Client: How does a binder hold a helical surface where alanines and leucines, which offer only nonpolar side chains, lie among acids and histidines? That is the problem on this TfoX-like protein from Gammaproteobacteria.

The target sequence is: MTDHRLIDLPNIGAYSAHELERVDIVTAHDLRQLGAVQAFHRVWFHAERKPTENLLWALAGALDGRHWKSYDYHEKQALLNALEAHRKAQTLHDELQA

The starting minibinder is: SSSAEELEEEEEELIEILQILDELEERAMSAFRRAKRRRAQGGSSEAEREIIRALARLLVTIYSMIAMVSLMIAEIRRRASQ

Folding the sequences together gives this model.
């Protein structure tokens, strides 16, 4: 009820909500289903100007109820490891011919 | 609910799993690159193309597992920081 819109989530302003909507992540529910790492990669993959890693922290914080600056080095490294592995899987998947 | 000690033990186990997955990735990637180099330098057979595709599918699986374990570690670190 209280977080139907992306902009109602912490860390998510009009710009970030618009970027998410461009890649079919329209509601807070959509973001929760996909998760921060996959959402970040989708925005990054389709963006003309690539987002910084600050967007990854912002998306993770939106789902966790935390300010994006509150993540420490070790939390960030785990998220980055997940992102890098996701990128590698997607690249190979796209190169495969079924 | 989990204690701080339980979270540390779970994180340590997942880090060990991640290390194993990293070694698997290295070996699979090495084999994949060698197979692709052989195809590029010589003629290729259908069997060789099938080997390359199989190694690629294996790598996708390994990366998916690495991503999953990394997200589990992120969640544990998040809970431990609270």
């Amino acid at each position: 009820m209280t977080d139907h819109r992306l902009i109602d989530l912490p860390n998510i302003g009009a710009y970030s909500a618009h970027e998410l909507e461009r890649v079919d992540i329209v509601t807070a529910h959509d973001l929760r289903q996909l998760g921060a790492v996959q959402a970040f990669h989708r925005v990054w993959f389709h963006a003309e100007r690539k987002p910084t890693e600050n967007l990854l922290w912002a998306l993770a914080g939106a789902l966790d109820g935390r300010h994006w600056k509150s993540y420490d080095y070790h939390e960030k490294q785990a998220l980055l490891n997940a992102l890098e592995a996701h990128r590698k899987a997607q690249t190979l998947h796209d190169e495969l011919q079924a | 609910s989990s204690s701080a000690e339980e979270l540390e033990e779970e994180e340590e186990e997942l880090i060990e799993i991640l290390q194993i997955l990293d070694e698997l990735e290295e070996r699979a990637m090495s084999a994949f690159r060698r197979a692709k180099r052989r195809r590029a330098q010589g003629g290729s057979s259908e069997a060789e193309r099938e080997i390359i595709r199989a190694l690629a599918r294996l790598l996708v699986t390994i990366y998916s597992m690495i991503a999953m374990v990394s997200l589990m570690i992120a969640e544990i670190r998040r809970r431990a920081s609270q």

Consultant: The binder's second helix lies along the site, from target L92 and L96 at one end to target D64 and H74 at the other. All structures and binding effects here come from computation, not measurement. Each step is compared with the parent sequence, the best design so far.

Client: What does L59W/R77S/R78Q do, all in the second helix?

Consultant: It is expected to be a much weaker binder. In the parent sequence, L59 rests against target L92, R77 hydrogen-bonds to the backbone of target H74, and R78 forms a salt bridge with target D64. The variant cannot be placed reliably on the target. Losing the arginines or crowding in a tryptophan could be responsible, but the swaps cannot be separated.

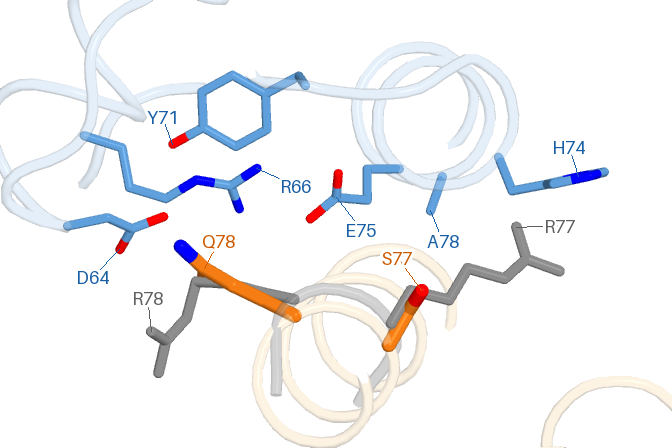
R77S/R78Q laid onto the parent's pose near target D64 and H74, with old side chains gray, new ones orange and target residues blue. Throughout, dashed lines are the polar contacts of just the one model drawn; the text counts only contacts that most of the models share.

Client: And F32V, in the first helix?

Consultant: That is expected to hurt badly. Binder F32 reaches target L92, and with valine there the model finds no dependable binding arrangement. The shorter side chain may leave a gap against the target or between the binder's own helices.

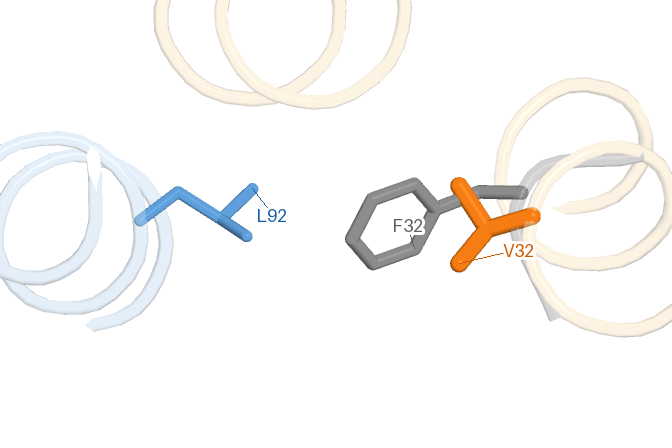
F32V laid onto the parent's pose beside target L92.

Client: What about R77Y?

Consultant: It is far superior by the score and becomes the parent sequence. Arginine meets only target H74; tyrosine gives up the backbone hydrogen bond but lies against target H74, E75 and A78. Binder V60 also gains contact with target H93. In this background, the broad ring may help seat the helix.

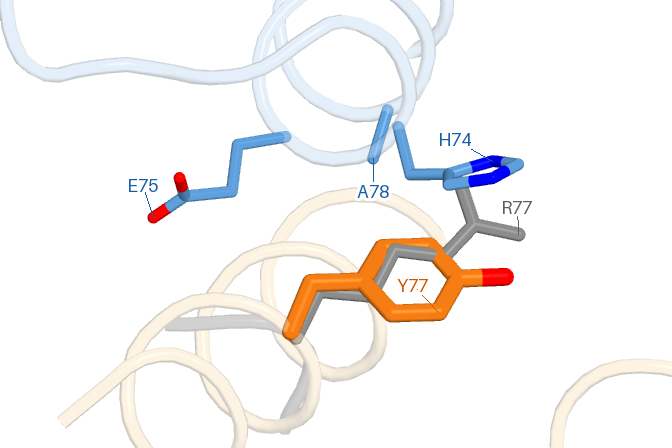
R77Y with target H74, E75 and A78.

Client: How does A74F fare, one helical turn back?

Consultant: This swap is expected to help, and it is kept. Alanine touches target A78 and L79, whereas phenylalanine keeps L79 and extends to target Y71 and E75. Binder S81 also gains a hydrogen bond to target E75. The ring plausibly covers surface that a methyl group cannot reach.

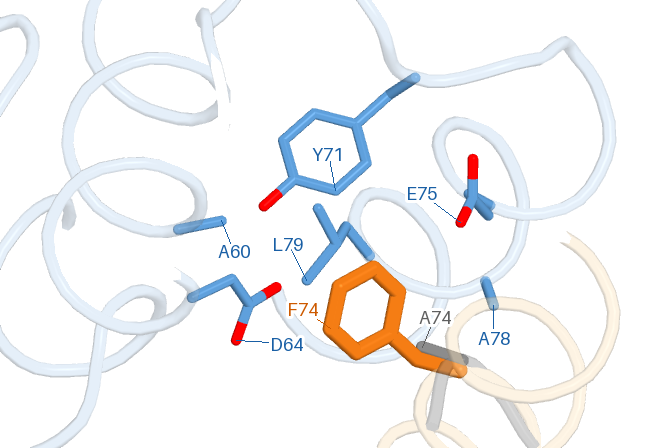
A74F among target Y71, E75, A78 and L79.

Client: What happens with S70H/F74M/Y77I?

Consultant: The result is far inferior by the score. Histidine stays against target N81 and A82 but loses serine's hydrogen bond to the former. Methionine keeps phenylalanine's partners and adds target A78, which position 77 loses as isoleucine. The salt bridge from binder R78 to target D64 disappears, as does the hydrogen bond from binder S81 to target E75. Both rings and several polar links go together, so no single swap takes the blame.

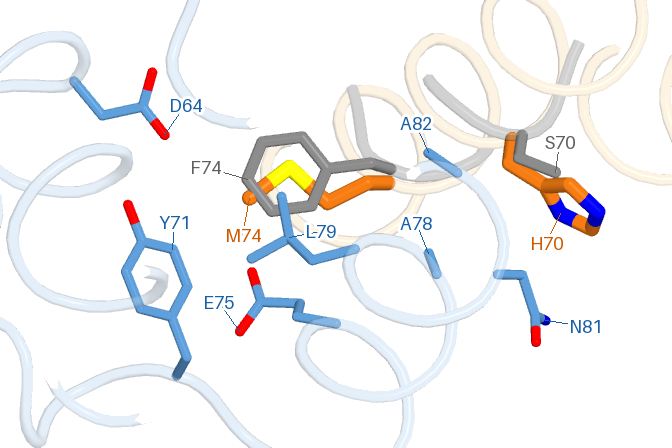
S70H/F74M with target Y71, E75, L79, N81 and A82.

Client: And A56L, toward the other end of that helix?

Consultant: The score is about level, so the parent sequence stays. Leucine keeps alanine's contacts with target L92 and L96 and adds target E95, while binder R53 and R57 make new contacts with target L96. These may count for little because the target's chain end could be mobile.

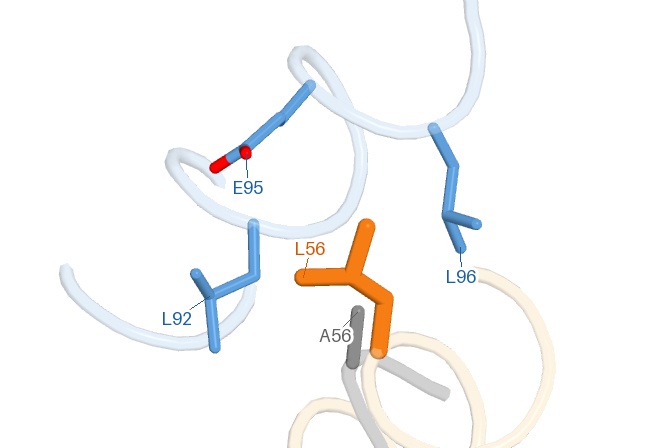
A56L with target L92, E95 and L96.

Client: What does S70N/R78K/S81N give?

Consultant: It is expected to be a stronger binder, and all three swaps carry forward. Binder N70 stays against target N81 and A82, though without serine's hydrogen bond. Binder K78 preserves the salt bridge to target D64. Binder N81 hydrogen-bonds to target D72 as well as E75, where serine reaches only the latter. An amide linking both acids is a plausible source of the gain, but this step does not isolate it.

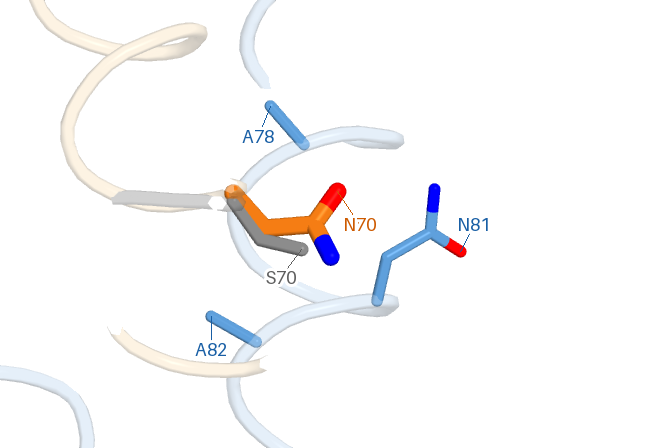
S70N with target A78, N81 and A82.

Client: How about S2M/E25Q/V60I?

Consultant: No real change is expected, and the swaps are dropped. Positions 2 and 25, in the first helix, have no lasting contact with the target before or after. Isoleucine at 60 meets target L92 and H93 just as valine does.

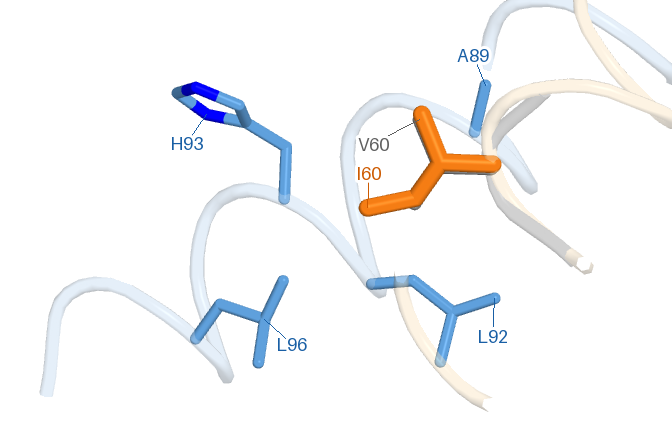
V60I with target A89, L92, H93 and L96.

Client: And E23G/E46K/A56L?

Consultant: It roughly ties with the parent sequence, which stays. Binder positions 23 and 46 remain off the interface. Leucine again spans target L92, E95 and L96, with binder R53 and R57 adding contacts to L96, while binder F32 loses target L92. More contact at this end again brings no net predicted gain.

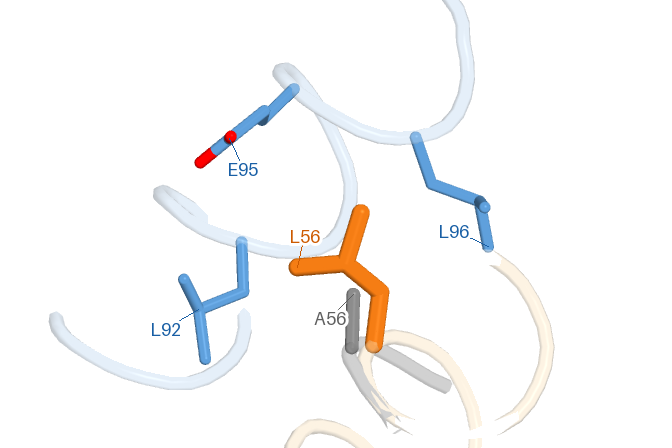
A56L beside target L92, E95 and L96.

Client: What does V60I do alone?

Consultant: It is expected neither to help nor to hurt, so valine remains. Both branched, nonpolar side chains sit against target L92 and H93, and the extra carbon finds no new partner.

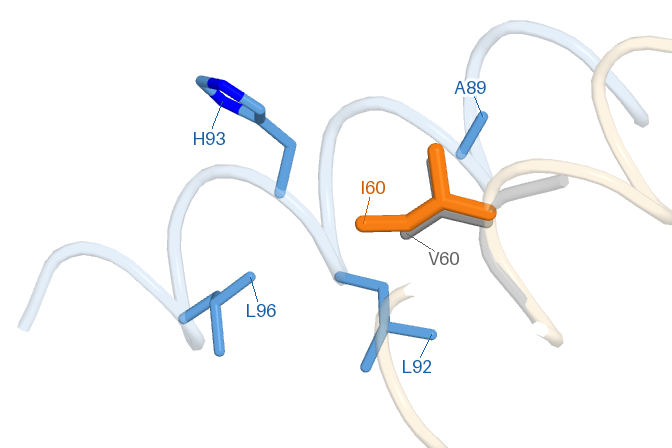
V60I near target L92 and H93.

Client: What comes of R57M/L59I/I73K?

Consultant: The score hardly moves, and none is kept. Methionine settles against target L96, which arginine only grazes. Position 59 still meets target L92, and position 73 still just skims target A78. Binder A56 gains target L92 and binder K78 gains target E75, but binder F32 and Y63 lose L92, and binder R53 loses L96. Gains and losses may cancel.

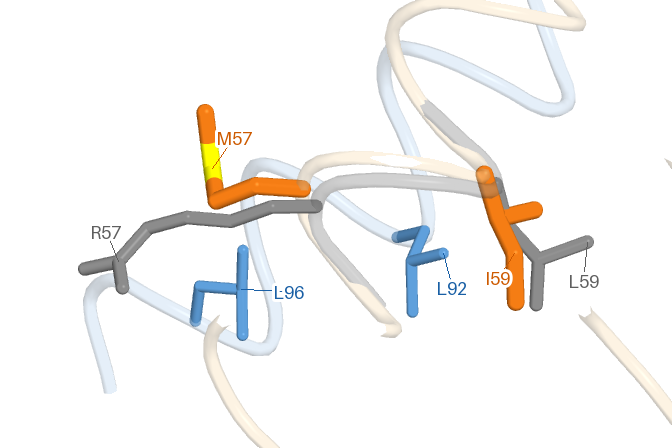
R57M/L59I with target L92 and L96.

Client: What about Y77R, restoring the starting residue?

Consultant: It comes out about even by the score, and tyrosine stays. Arginine recovers its hydrogen bond to the backbone of target H74 and gives up target E75 and A78, while binder K78 picks up E75. The contacts do not fully explain why tyrosine's large earlier advantage vanishes. Perhaps the intervening swaps secure this end well enough for either residue, so a swap's value can depend on its neighbours.

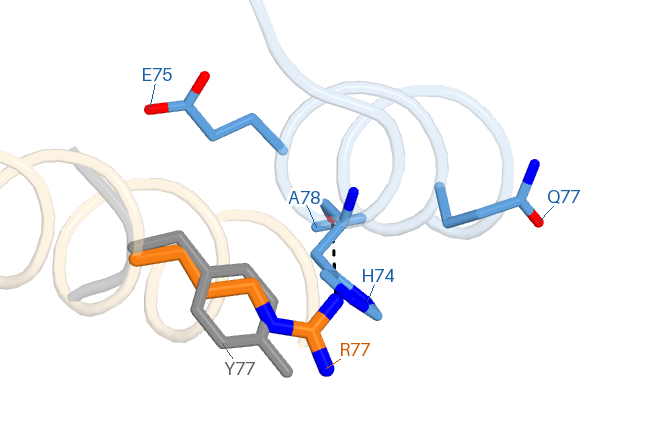
Y77R with target H74, E75, Q77 and A78.

Client: And L14K?

Consultant: Predicted binding is essentially unchanged, so leucine is retained. Neither side chain engages the target steadily from this spot in the first helix.

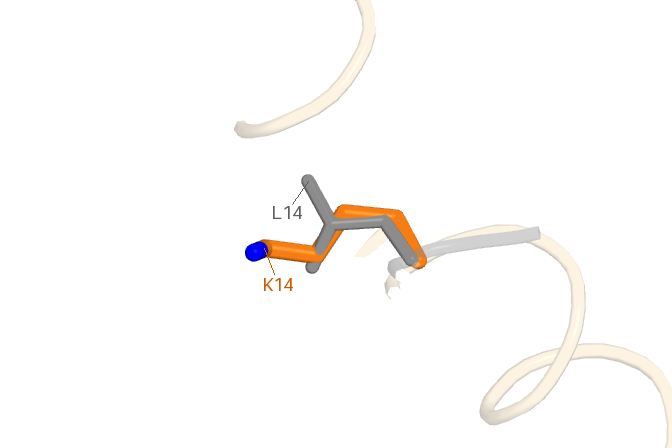
L14K, with no target residue near enough to draw.

Client: How does R53E/F74A/Y77D fare?

Consultant: This step is expected to hurt greatly. Position 53 nearly lets go of target L96. Alanine at 74 loses target Y71, E75 and L79 and only brushes target A78, while aspartate at 77 scarcely reaches target H74 and E75. Binder V60 also loses target H93. New contacts from binder N70 to target N81 and from binder K78 to target R66 do not compensate. Undoing the helpful A74F probably contributes, and target E75 may repel the aspartate, but the individual shares are unknown.

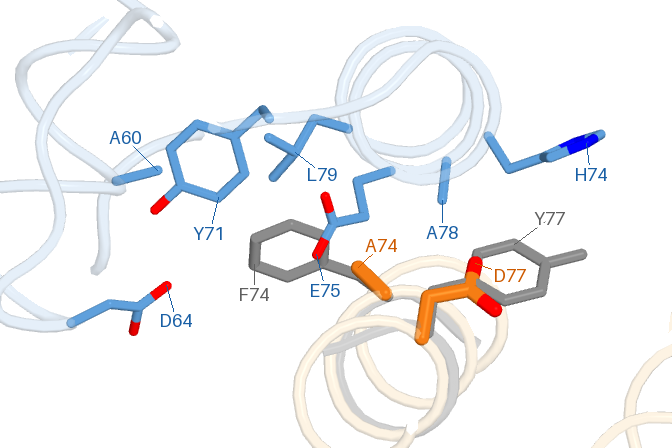
F74A/Y77D with target Y71, H74, E75, A78 and L79.

Client: What does S64T do?

Consultant: It is neither superior nor inferior by the score, and is left out. Serine and threonine both sit at the very edge of contact with target A89, so the added methyl seems to have little to cover.

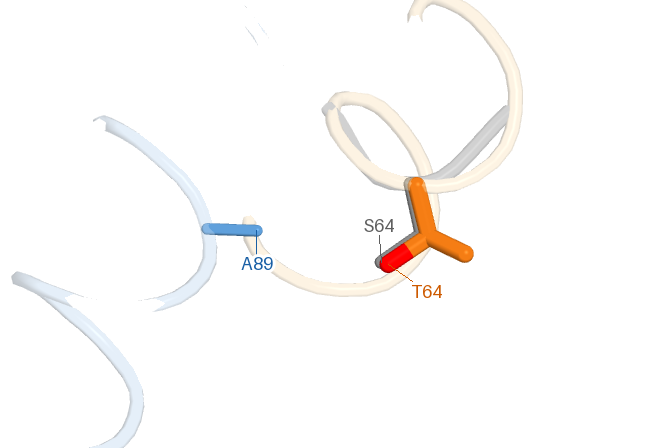
S64T beside target A89.

Client: And R38K?

Consultant: It is expected to bind about as well as the parent sequence, which stands. The swap keeps a positive charge at a first-helix position with no persistent target contact.

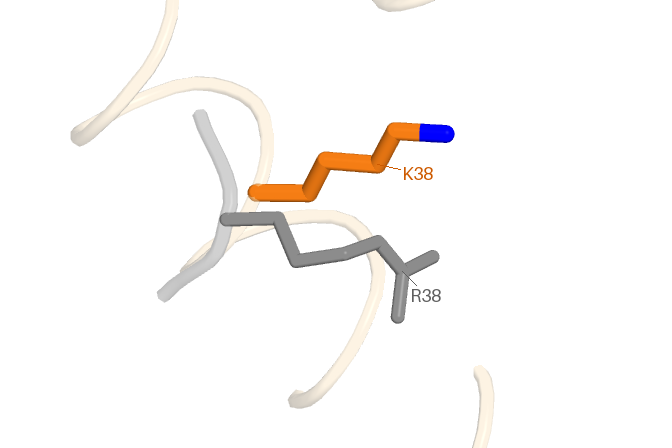
R38K, with no target residue close enough to show.

Client: Which design is best overall?

Consultant: The one carrying S70N/A74F/R77Y/R78K/S81N, which is expected to be a much stronger binder than the start and has a confidently modelled interface.

Its sequence is: SSSAEELEEEEEELIEILQILDELEERAMSAFRRAKRRRAQGGSSEAEREIIRALARLLVTIYSMIAMVNLMIFEIYKRANQ

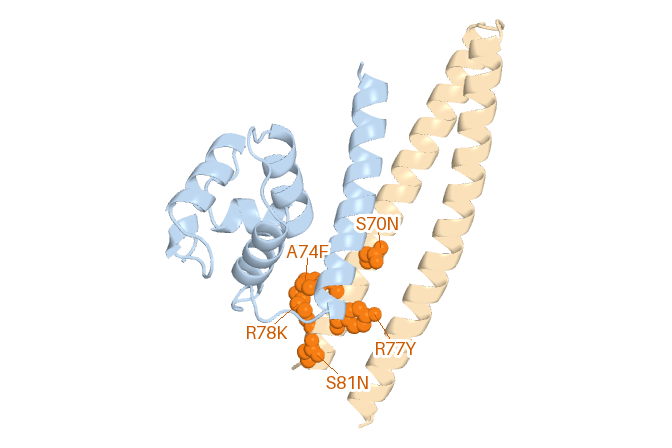
The whole final complex, with the target pale blue, the binder pale orange and side chains that differ from the start as orange spheres.

Client: So what does this target want from a binder?

Consultant: The predictions favor a largely nonpolar helical face that ends in polar partners for the target's acids. Binder F32, L59, V60 and Y63 gather around target L92, and binder I66, A67 and L71 cover target A82 and A85. Position 74 favors phenylalanine over alanine, reaching target Y71, E75 and L79. Position 77 suits tyrosine against target H74, though arginine does about as well in the final background. Asparagines at binder 70 and 81 and lysine at 78 are favored as a set, with a positive charge facing target D64 and hydrogen bonds to target D72 and E75.

The predictions disfavor shrinking binder F32 to valine, and combinations that remove both rings at 74 and 77 or replace both starting arginines at 77 and 78 alongside L59W. Extra bulk at binder 56, 60 or 64, like the swaps tried away from the interface, offers no expected gain.